The target is a bacterial L-rhamnose mutarotase: MKRYCLALDLHDNPELVAQYEHWHKPENFRPEIKQSILEAGITNMEIYRFGTRLFMIMDTDDNFSFERKAAMDAANPQVQDWENFVWQFQKPVPGAKAGEKWTLMDNIFKL

The starting antibody Fv, numbered sequentially along each chain: VH: QVQLVQSGAEVKKPGASVKVSCKAFGYTFTSYFIHWVRQAPGQGLEWVGWINPGVGVTNYAQKFQGRVTMTRDTSISTAYMELSRLRSDDTAVYYCARQLRGEEPGFIWGQGTMVTVSS VL: DIQMTQSPSSVSASVGDRVTIACRASESIYFSLNWYQQRPGKAPQLLIYAVKLRASGVPSRFSGSGSGTDFTLTINSLQPEDFATYYCQQTLYSPFTFGGGTKLEIK

In silico complex, binder last:
């Protein structure tokens, strides 16, 4: 099992923040997106918000790769629709590379 | 300044094909979807489909499935929409539009291309 | 597909009037609705997104409201430049369908 932690921001607009959270409630989350995540080898995904900062914890099986997931997503119109839909709520964190959405964080300490 | 510039007006006969071009300026072409929307004379807007120019994946409205093909050439920042087996009710202005990202998730539109299908 | 129905199809009004335009979705689109303004012979332009948020440069006389299936665009104190056709669009699922339009004409 591998663990990745990623950061992303939301636009500082309470209504857009509320809509982002609405779409991530289990009853409102798109089933085809959940399926695409599981098929990529992601076994658990949690997103936390503090103010306008998001923090994602992503657990994967040993066969997962970001490259493979990117290729699967690029070929899936339903994933493309979803990713483009949520861009209205999201903005890159300061220091993110051009075109980057979720920014991978460094693990700087493990007990 | 973001701009989409489309090819000129076309007159076609029923059964022919038309290919409309949409050249992008002022932004990274591969980073934003291009949508195609048409408007028949005196009528409303009708969504045709989108292309992701970064990867070439497309999504078409069911009405156009099998007749429309959307492509792009990233070396010249240009998207294309081809509509085949034209009929008179395909007469319309065809717009390309870049989807905005961030807080204003709407479109920046090209100037439109009139396609007239008449016998 | 999600069908979008606008009413009225046209309205005549005078400068200074208040106008409301209705848009109804065939199923819940929650808050995923845009409004566009189209002047004769021009491409549409974004006016309102996410039901009620004004696009950059849009005057405060334009306001949007609603949720779920029923939405309204309101134009307070009409100006000469506001005589145009207005379209709603659902932005939740492809195909991203438009309403039939409402033509706002000078009385």
């Amino acid at each position: 099992m591998k663990r990745y932690c990623l950061a992303l921001d939301l636009h500082d607009n309470p209504e857009l923040v509320a809509q982002y959270e609405h779409w991530h409630k289990p009853e409102n989350f798109r089933p085809e997106i959940k399926q695409s995540i599981l098929e990529a080898g992601i076994t658990n995904m949690e997103i936390y918000r503090f103010g306008t900062r998001l923090f994602m914890i992503m657990d994967t099986d040993d066969n997962f790769s970001f490259e493979r997931k990117a290729a699967m997503d690029a070929a899936n119109p339903q994933v493309q629709d979803w990713e483009n839909f949520v861009w209205q709520f999201q903005k890159p964190v300061p220091g993110a590379k051009a075109g980057e959405k979720w920014t991978l964080m460094d693990n700087i300490f493990k007990l | 300044q973001v701009q989409l510039v489309q090819s000129g007006a076309e007159v076609k006969k029923p059964g022919a094909s038309v290919k409309v071009s949409c050249k992008a300026f002022g932004y990274t072409f591969t980073s934003y979807f291009i949508h195609w929307v048409r408007q028949a004379p005196g009528q409303g807007l009708e969504w045709v489909g989108w292309i992701n120019p970064g990867v070439g994946v497309t999504n078409y409205a069911q009405k156009f499935q099998g007749r429309v093909t959307m492509t792009r050439d990233t070396s010249i920042s240009t998207a294309y929409m081809e509509l085949s087996r034209l009929r008179s009710d395909d007469t319309a202005v065809y717009y390309c539009a870049r989807q905005l990202r961030g807080e204003e998730p709407g479109f920046i539109w090209g100037q439109g291309t009139m396609v007239t299908v008449s016998s | 597909d999600i069908q979008m129905t606008q009413s009225p199809s046209s309205v005549s009004a005078s400068v200074g009037d208040r106008v409301t335009i209705a848009c109804r979705a065939s199923e819940s689109i929650y808050f995923s609705l845009n409004w566009y303004q189209q002047r004769p012979g021009k491409a549409p332009q974004l006016l309102i997104y996410a039901v009620k948020l004004r696009a950059s440069g849009v005057p405060s006389r334009f306001s949007g409201s609603g949720s779920g299936t029923d939405f309204t665009l309101t134009i307070n104190s009409l100006q000469p430049e506001d005589f145009a056709t207005y379209y709603c669009q659902q932005t939740l699922y492809s195909p991203f369908t438009f309403g039939g339009g409402t033509k706002l004409e000078i009385k």

Every structure and outcome here is a computed prediction, with no experiment to confirm it.

## Light-chain 32 and 93

What does light-chain S32Y + Y93R do to the starting design? Predicted binding stays about the same. Where Ser32 hardly reaches the target, Tyr32 hydrogen-bonds to target Gln19 and Trp23 and rests against Phe85, Gln88 and Phe89. But Arg93 gives up the tyrosine's packing on target Arg30, and heavy-chain Asn59 loses its hydrogen bond to target Asp81, so gains and losses may cancel. The starting design remains the template, the sequence on which mutants are built.

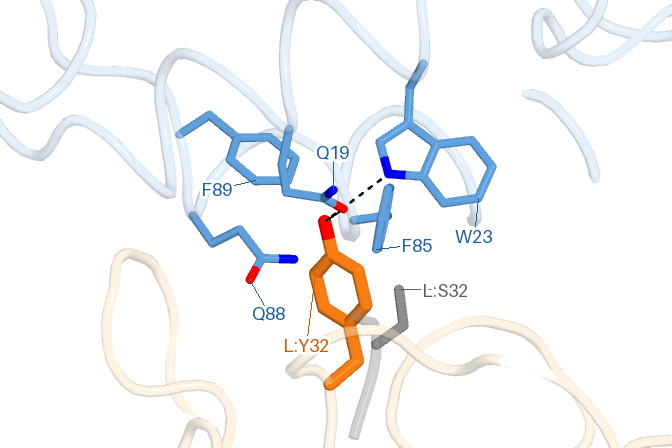
Light-chain S32Y beside target Gln19, Trp23 and Phe85, with the old side chain gray, the new one orange and target residues blue. Here and below, any dashes link polar atoms that lie close in one sampled model; the text follows the consensus of the predictions, so the two can differ.

## Heavy-chain 99 and 101

How does heavy-chain Q99G + R101L fare in CDR-H3? It is predicted to impair binding. Glycine cannot replace the hydrogen bond from Gln99 to target Asn84, and leucine does not take over the arginine's packing against target Trp87. Either loss could matter, and the template stays.

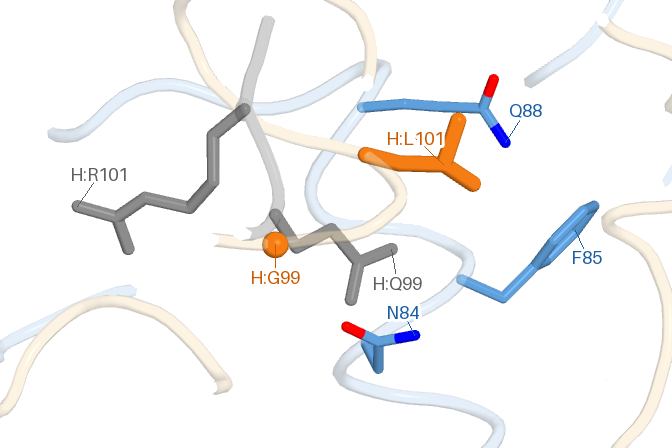
Heavy-chain Q99G + R101L near target Asn84, Phe85 and Gln88, with the old binder laid onto the new pose.

## Heavy-chain 50 and 99

What about heavy-chain W50S + Q99T? This mutant is expected to hurt and is set aside. Trp50 in CDR-H2 spans target Pro77, Gln80 and Asp81 and hydrogen-bonds to Asp81, whereas serine makes no lasting contact. The shorter Thr99 only grazes target Asn84, and the antibody shifts, plausibly because both supports are gone.

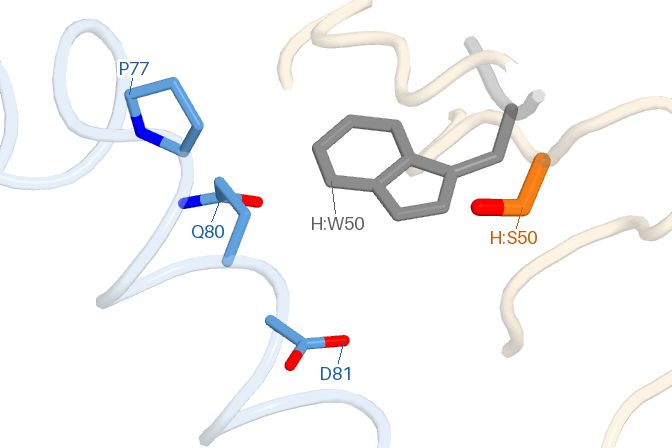
Heavy-chain W50S opposite target Pro77, Gln80 and Asp81.

## Light-chain 30, 31 and 96

What follows from light-chain Y30F + F31E + F96Y? The result is a predicted gain, and this mutant becomes the template. In CDR-L3, the hydroxyl of Tyr96 turns a marginal contact with target Asp81 into a hydrogen bond. In CDR-L1, Phe30 keeps target His22 and Trp23 and adds Gln19. Glu31 still lies against target Gln19 and adds a backbone hydrogen bond to it, though its charge sits near target Glu15. The new contacts may outweigh that repulsion, but no single mutation can be credited.

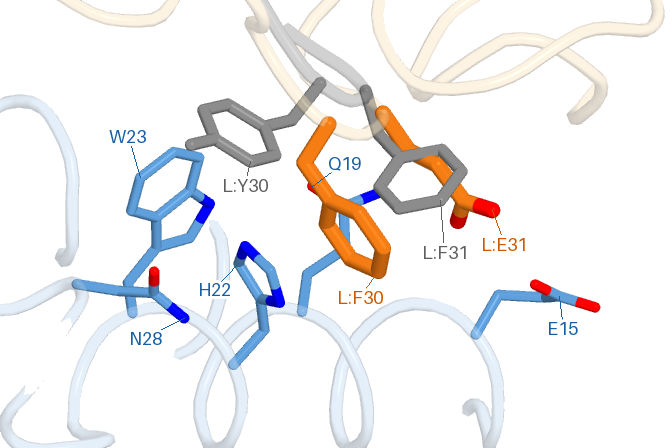
Light-chain Y30F + F31E with target Glu15, Gln19, His22 and Trp23.

## Light-chain 50, 52 and 53

Which way does light-chain A50Y + K52R + L53N in CDR-L2 go? The calculation strongly disfavors it. Tyr50 makes broad new contact with target Leu16, Gln19, Gln88 and Phe89, and Arg52 preserves the salt bridge to target Glu15. Asn53, however, trades packing on target Glu15 and Leu16 for a hydrogen bond to Asn13, and heavy-chain Gln99 loses its bond to target Asn84. Added contacts apparently need not repay those disturbed.

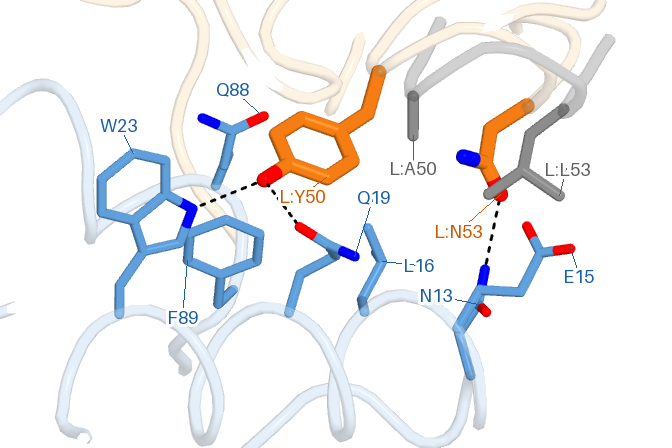
Light-chain A50Y + L53N among target Asn13, Glu15, Leu16 and Gln19.

## Light-chain 30 and 53

How much does light-chain F30L + L53I change? It brings a large predicted loss. Leu30 holds target His22 and Trp23 but lets go of Gln19, while Ile53 keeps target Leu16 and drops Glu15. Both remain hydrophobic, so shape may matter, although such modest changes hardly explain the size of the loss.

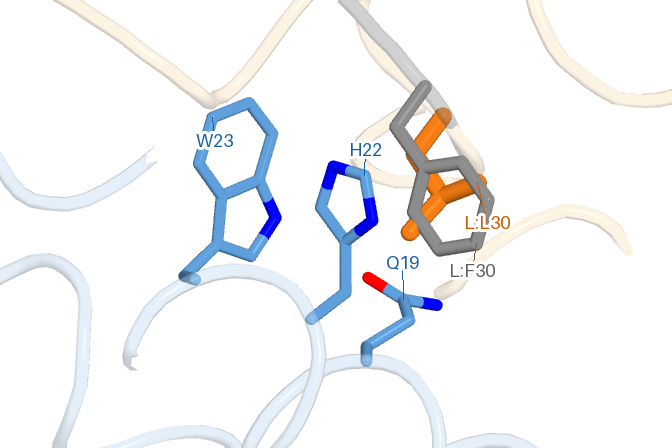
Light-chain F30L beside target Gln19, His22 and Trp23.

## Heavy-chain 103, light-chain 31 and 93

What happens with heavy-chain E103Y and light-chain E31M + Y93R? The prediction is essentially unchanged, and the template stays. Tyr103 settles against target His11, which the glutamate only brushes, and Arg93 is as peripheral as the tyrosine it replaces. Met31 removes the like charge near target Glu15 but also loses the backbone hydrogen bond to Gln19, perhaps an even trade.

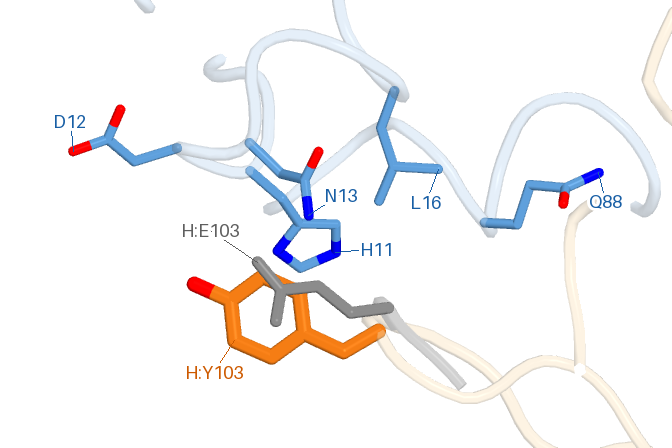
Heavy-chain E103Y near target His11, Asp12 and Leu16.

## Heavy-chain 33, light-chain 32 and 92

Where do three threonines lead, in heavy-chain F33T and light-chain S32T + L92T? They are predicted to impair binding. Thr92 keeps the leucine's contacts, and Thr32 gains a hydrogen bond to target Gln19. In CDR-H1, Thr33 swaps aromatic packing on target Gln80 and Asn84 for a hydrogen bond to Asn84, while heavy-chain Gln99 loses its own. The missing ring is a plausible cause.

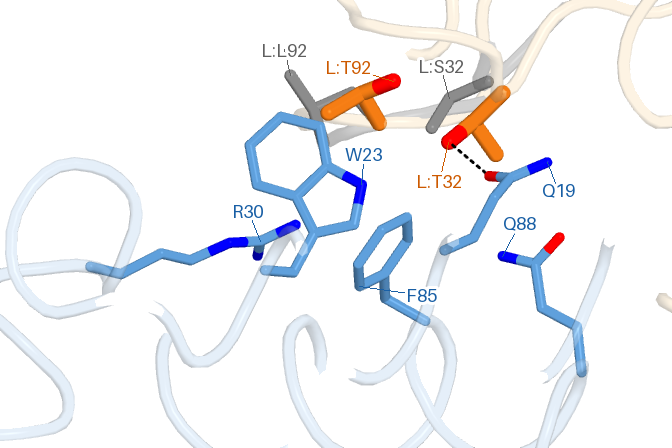
Light-chain S32T + L92T with target Gln19, Trp23, Arg30 and Phe85.

## Heavy-chain 33, 101 and 105

And heavy-chain F33N + R101Y + P105N? It is expected to hurt badly. Tyr101 keeps target Trp87 and adds Gln88, which Asn105 meets as the proline does. Asn33 hydrogen-bonds to target Asn84 but lacks the ring's packing, and heavy-chain Trp50 comes away from target Pro77 and Asp81. Phe33 may therefore help seat the tryptophan.

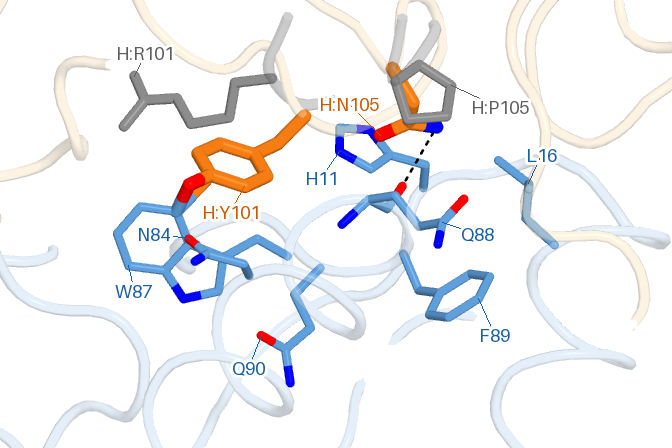
Heavy-chain R101Y + P105N around target Asn84, Trp87 and Gln88.

## Heavy-chain 103, light-chain 92 and 96

What comes of heavy-chain E103Y with light-chain L92F + Y96F? The predicted loss is large, and the mutant cannot be placed reliably, so its contacts are unknown. In the template, Leu92 fits against target Trp23 and Phe85, and Tyr96 hydrogen-bonds to target Asp81. Since E103Y is tolerated in an earlier mutant, suspicion falls on the added bulk at 92 or the missing hydroxyl at 96.

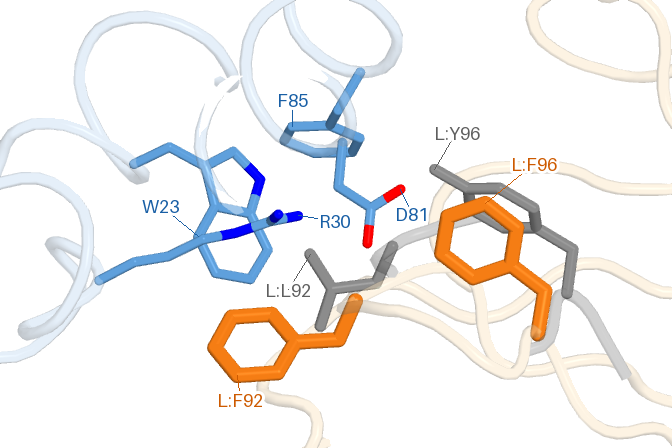
Light-chain L92F + Y96F with target Trp23, Arg30, Asp81 and Phe85.

## Heavy-chain 57 and 101, light-chain 93

How about heavy-chain V57T + R101Y with light-chain Y93R? This mutant is predicted to improve binding and becomes the template. Threonine is shaped like valine, and in CDR-H2 it keeps target Pro77, adds Gln80 and hydrogen-bonds to the backbone of Ala74. Tyr101 takes over the packing on target Trp87, and Arg93 stays marginal. The contacts point to Thr57, though its effect is not isolated.

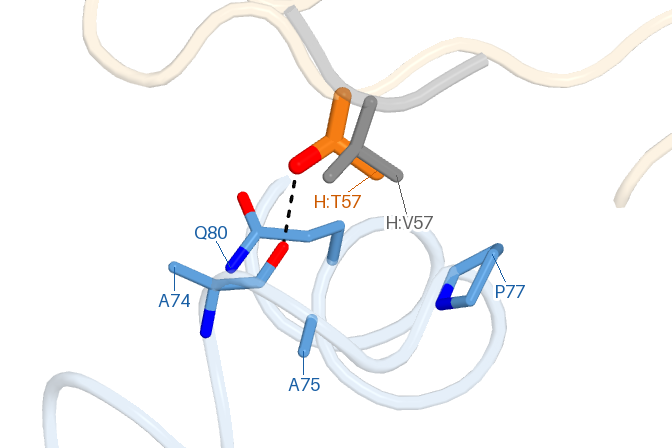
Heavy-chain V57T beside target Ala74, Pro77 and Gln80.

## Heavy-chain 52, 57 and 105

What does heavy-chain N52D + T57V + P105G do? It is strongly disfavored by the calculation, with no trustworthy pose to inspect. Judging from the template, Asp52 puts a charge where asparagine hydrogen-bonds to target Gln80, valine cannot bond to target Ala74, and glycine removes the proline ring lying against target Leu16 and Gln88. Any of these could contribute.

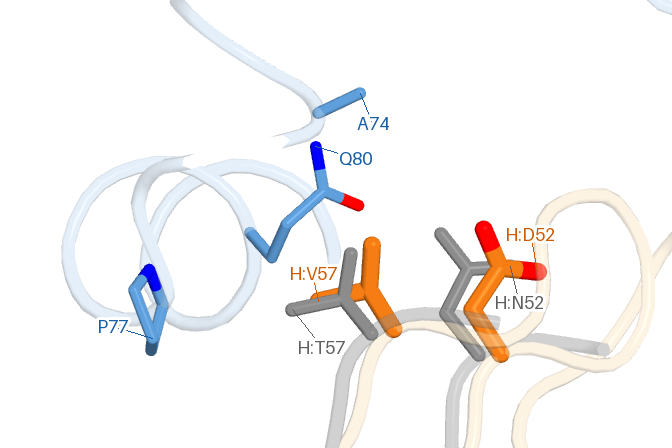
Heavy-chain N52D + T57V laid onto the template's pose, near target Ala74, Pro77 and Gln80.

## Heavy-chain 57 and 105, light-chain 32

Does heavy-chain T57S + P105T with light-chain S32Q help or hurt? It is expected to hurt. Ser57 retains the bond to target Ala74 but loses Pro77, and Thr105 loses target Leu16. Gln32 adds a hydrogen bond to target Gln88 and packing on Phe85, yet its neighbor Glu31 leaves target Gln19. The lost packing seems to outweigh the additions.

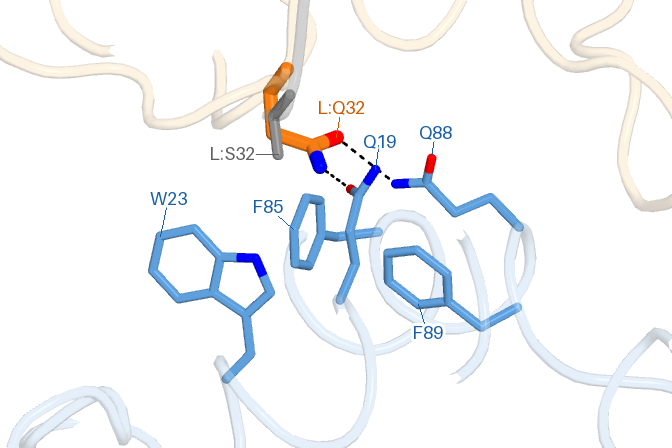
Light-chain S32Q among target Gln19, Phe85 and Gln88.

## Heavy-chain 52, 99 and 103

What should we expect from heavy-chain N52H + Q99Y + E103S? The answer is a large predicted loss. His52 and Tyr99 forfeit the hydrogen bonds to target Gln80 and Asn84, respectively, and neither ring packs firmly in return. Position 103 is marginal before and after, so the missing amides are the likelier explanation.

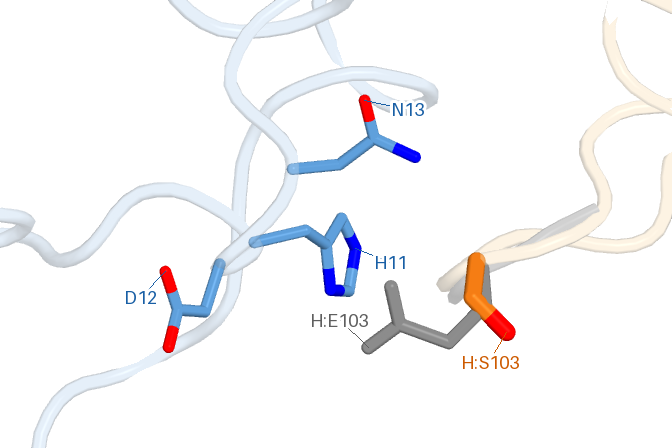
Heavy-chain E103S near target His11, Asp12 and Asn13.

## Heavy-chain 100, light-chain 29

What is the effect of heavy-chain L100G with light-chain I29L? The calculation favors it, and both mutations enter the template. Leu100 has no steady contact, Gly100 merely grazes target Gln88, and either residue at 29 only skims target Trp23. Nearby, however, heavy-chain Tyr101 gains a hydrogen bond to target Asn84, and heavy-chain Gln99 now packs against that residue too. Glycine may let CDR-H3 settle closer, an indirect effect that remains an inference.

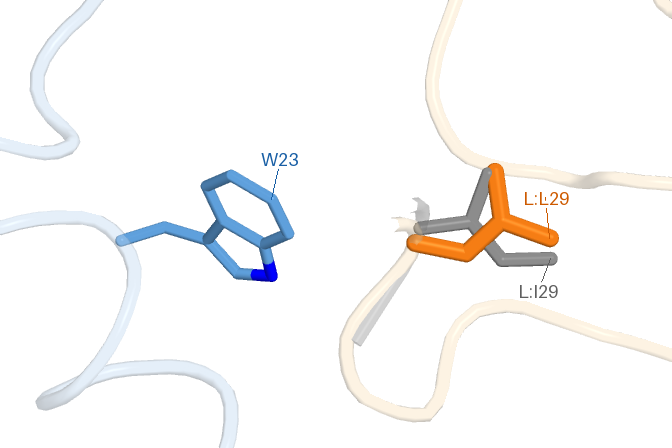
Light-chain I29L beside target Trp23.

## Heavy-chain 33, light-chain 94

How does heavy-chain F33T fare with light-chain S94H? It is predicted to impair binding severely. His94 preserves the serine's hydrogen bonds to target Asp81 and adds packing there. Thr33 bonds to target Asn84 but abandons Gln80, and heavy-chain Trp50 loses target Pro77 and Asp81. Either the absent phenyl ring or the incoming histidine might unseat it.

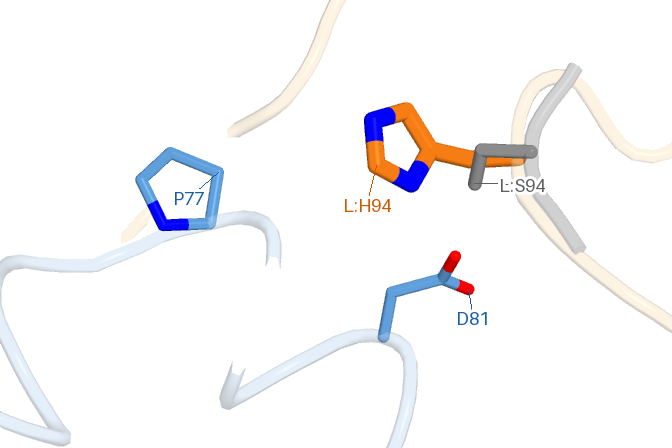
Light-chain S94H with target Pro77 and Asp81.

## Heavy-chain 50, 59 and 101

Where does heavy-chain W50D + N59L + Y101R land? It gives a predicted loss, so the template stays. Leu59 extends from target Pro77 to Gln80 and Asp81, covering the tryptophan's patch, but cannot supply its hydrogen bond to Asp81. Asp50 makes little contact, and Arg101 keeps target Trp87 and Gln88 while losing Asn84. Packing alone may not replace a ring that also donates a hydrogen bond.

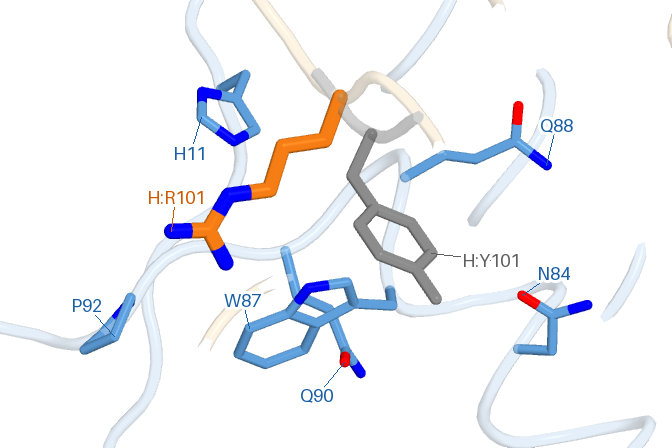
Heavy-chain Y101R near target Asn84, Trp87 and Gln88.

## What the target wants

The best design carries heavy-chain V57T + L100G + R101Y and light-chain I29L + Y30F + F31E + Y93R + F96Y, a large predicted gain over the start with a confidently modelled interface.

Its sequence is: VH: QVQLVQSGAEVKKPGASVKVSCKAFGYTFTSYFIHWVRQAPGQGLEWVGWINPGVGTTNYAQKFQGRVTMTRDTSISTAYMELSRLRSDDTAVYYCARQGYGEEPGFIWGQGTMVTVSS VL: DIQMTQSPSSVSASVGDRVTIACRASESLFESLNWYQQRPGKAPQLLIYAVKLRASGVPSRFSGSGSGTDFTLTINSLQPEDFATYYCQQTLRSPYTFGGGTKLEIK

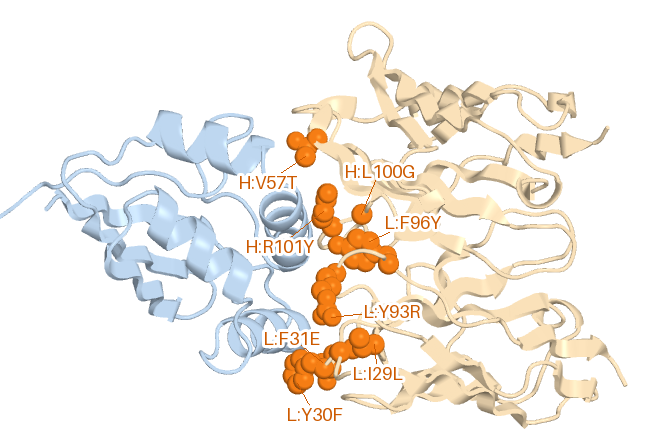
The final complex, with the target pale blue, the binder pale orange and side chains that differ from the start as orange spheres.

Along the target's helical stretch from Ala74 to Gln88, the predictions favor packing combined with hydrogen bonds. Heavy-chain Trp50 and light-chain Ser94 and Tyr96 serve target Asp81. Heavy-chain Phe33 supplies a ring against target Gln80 and Asn84, which the amides of heavy-chain Asn52 and Gln99 also engage. Heavy-chain Thr57 suits target Ala74 and Pro77, and heavy-chain Tyr101, beside a flexible Gly100, spans target Asn84 and Trp87.

Around target Glu15 to Trp23, they favor light-chain residues of particular shape: an aromatic Phe30 and leucines at 53 and 92, with Lys52 providing a salt bridge.

They disfavor every mutant that replaces heavy-chain Phe33, Trp50, Asn52, Gln99 or Pro105, and show no gain from mutants enlarging light-chain Ser32. Because the mutations come in groups, these preferences are inferred, but the predictions generally favor adding a hydrogen bond where the existing packing survives.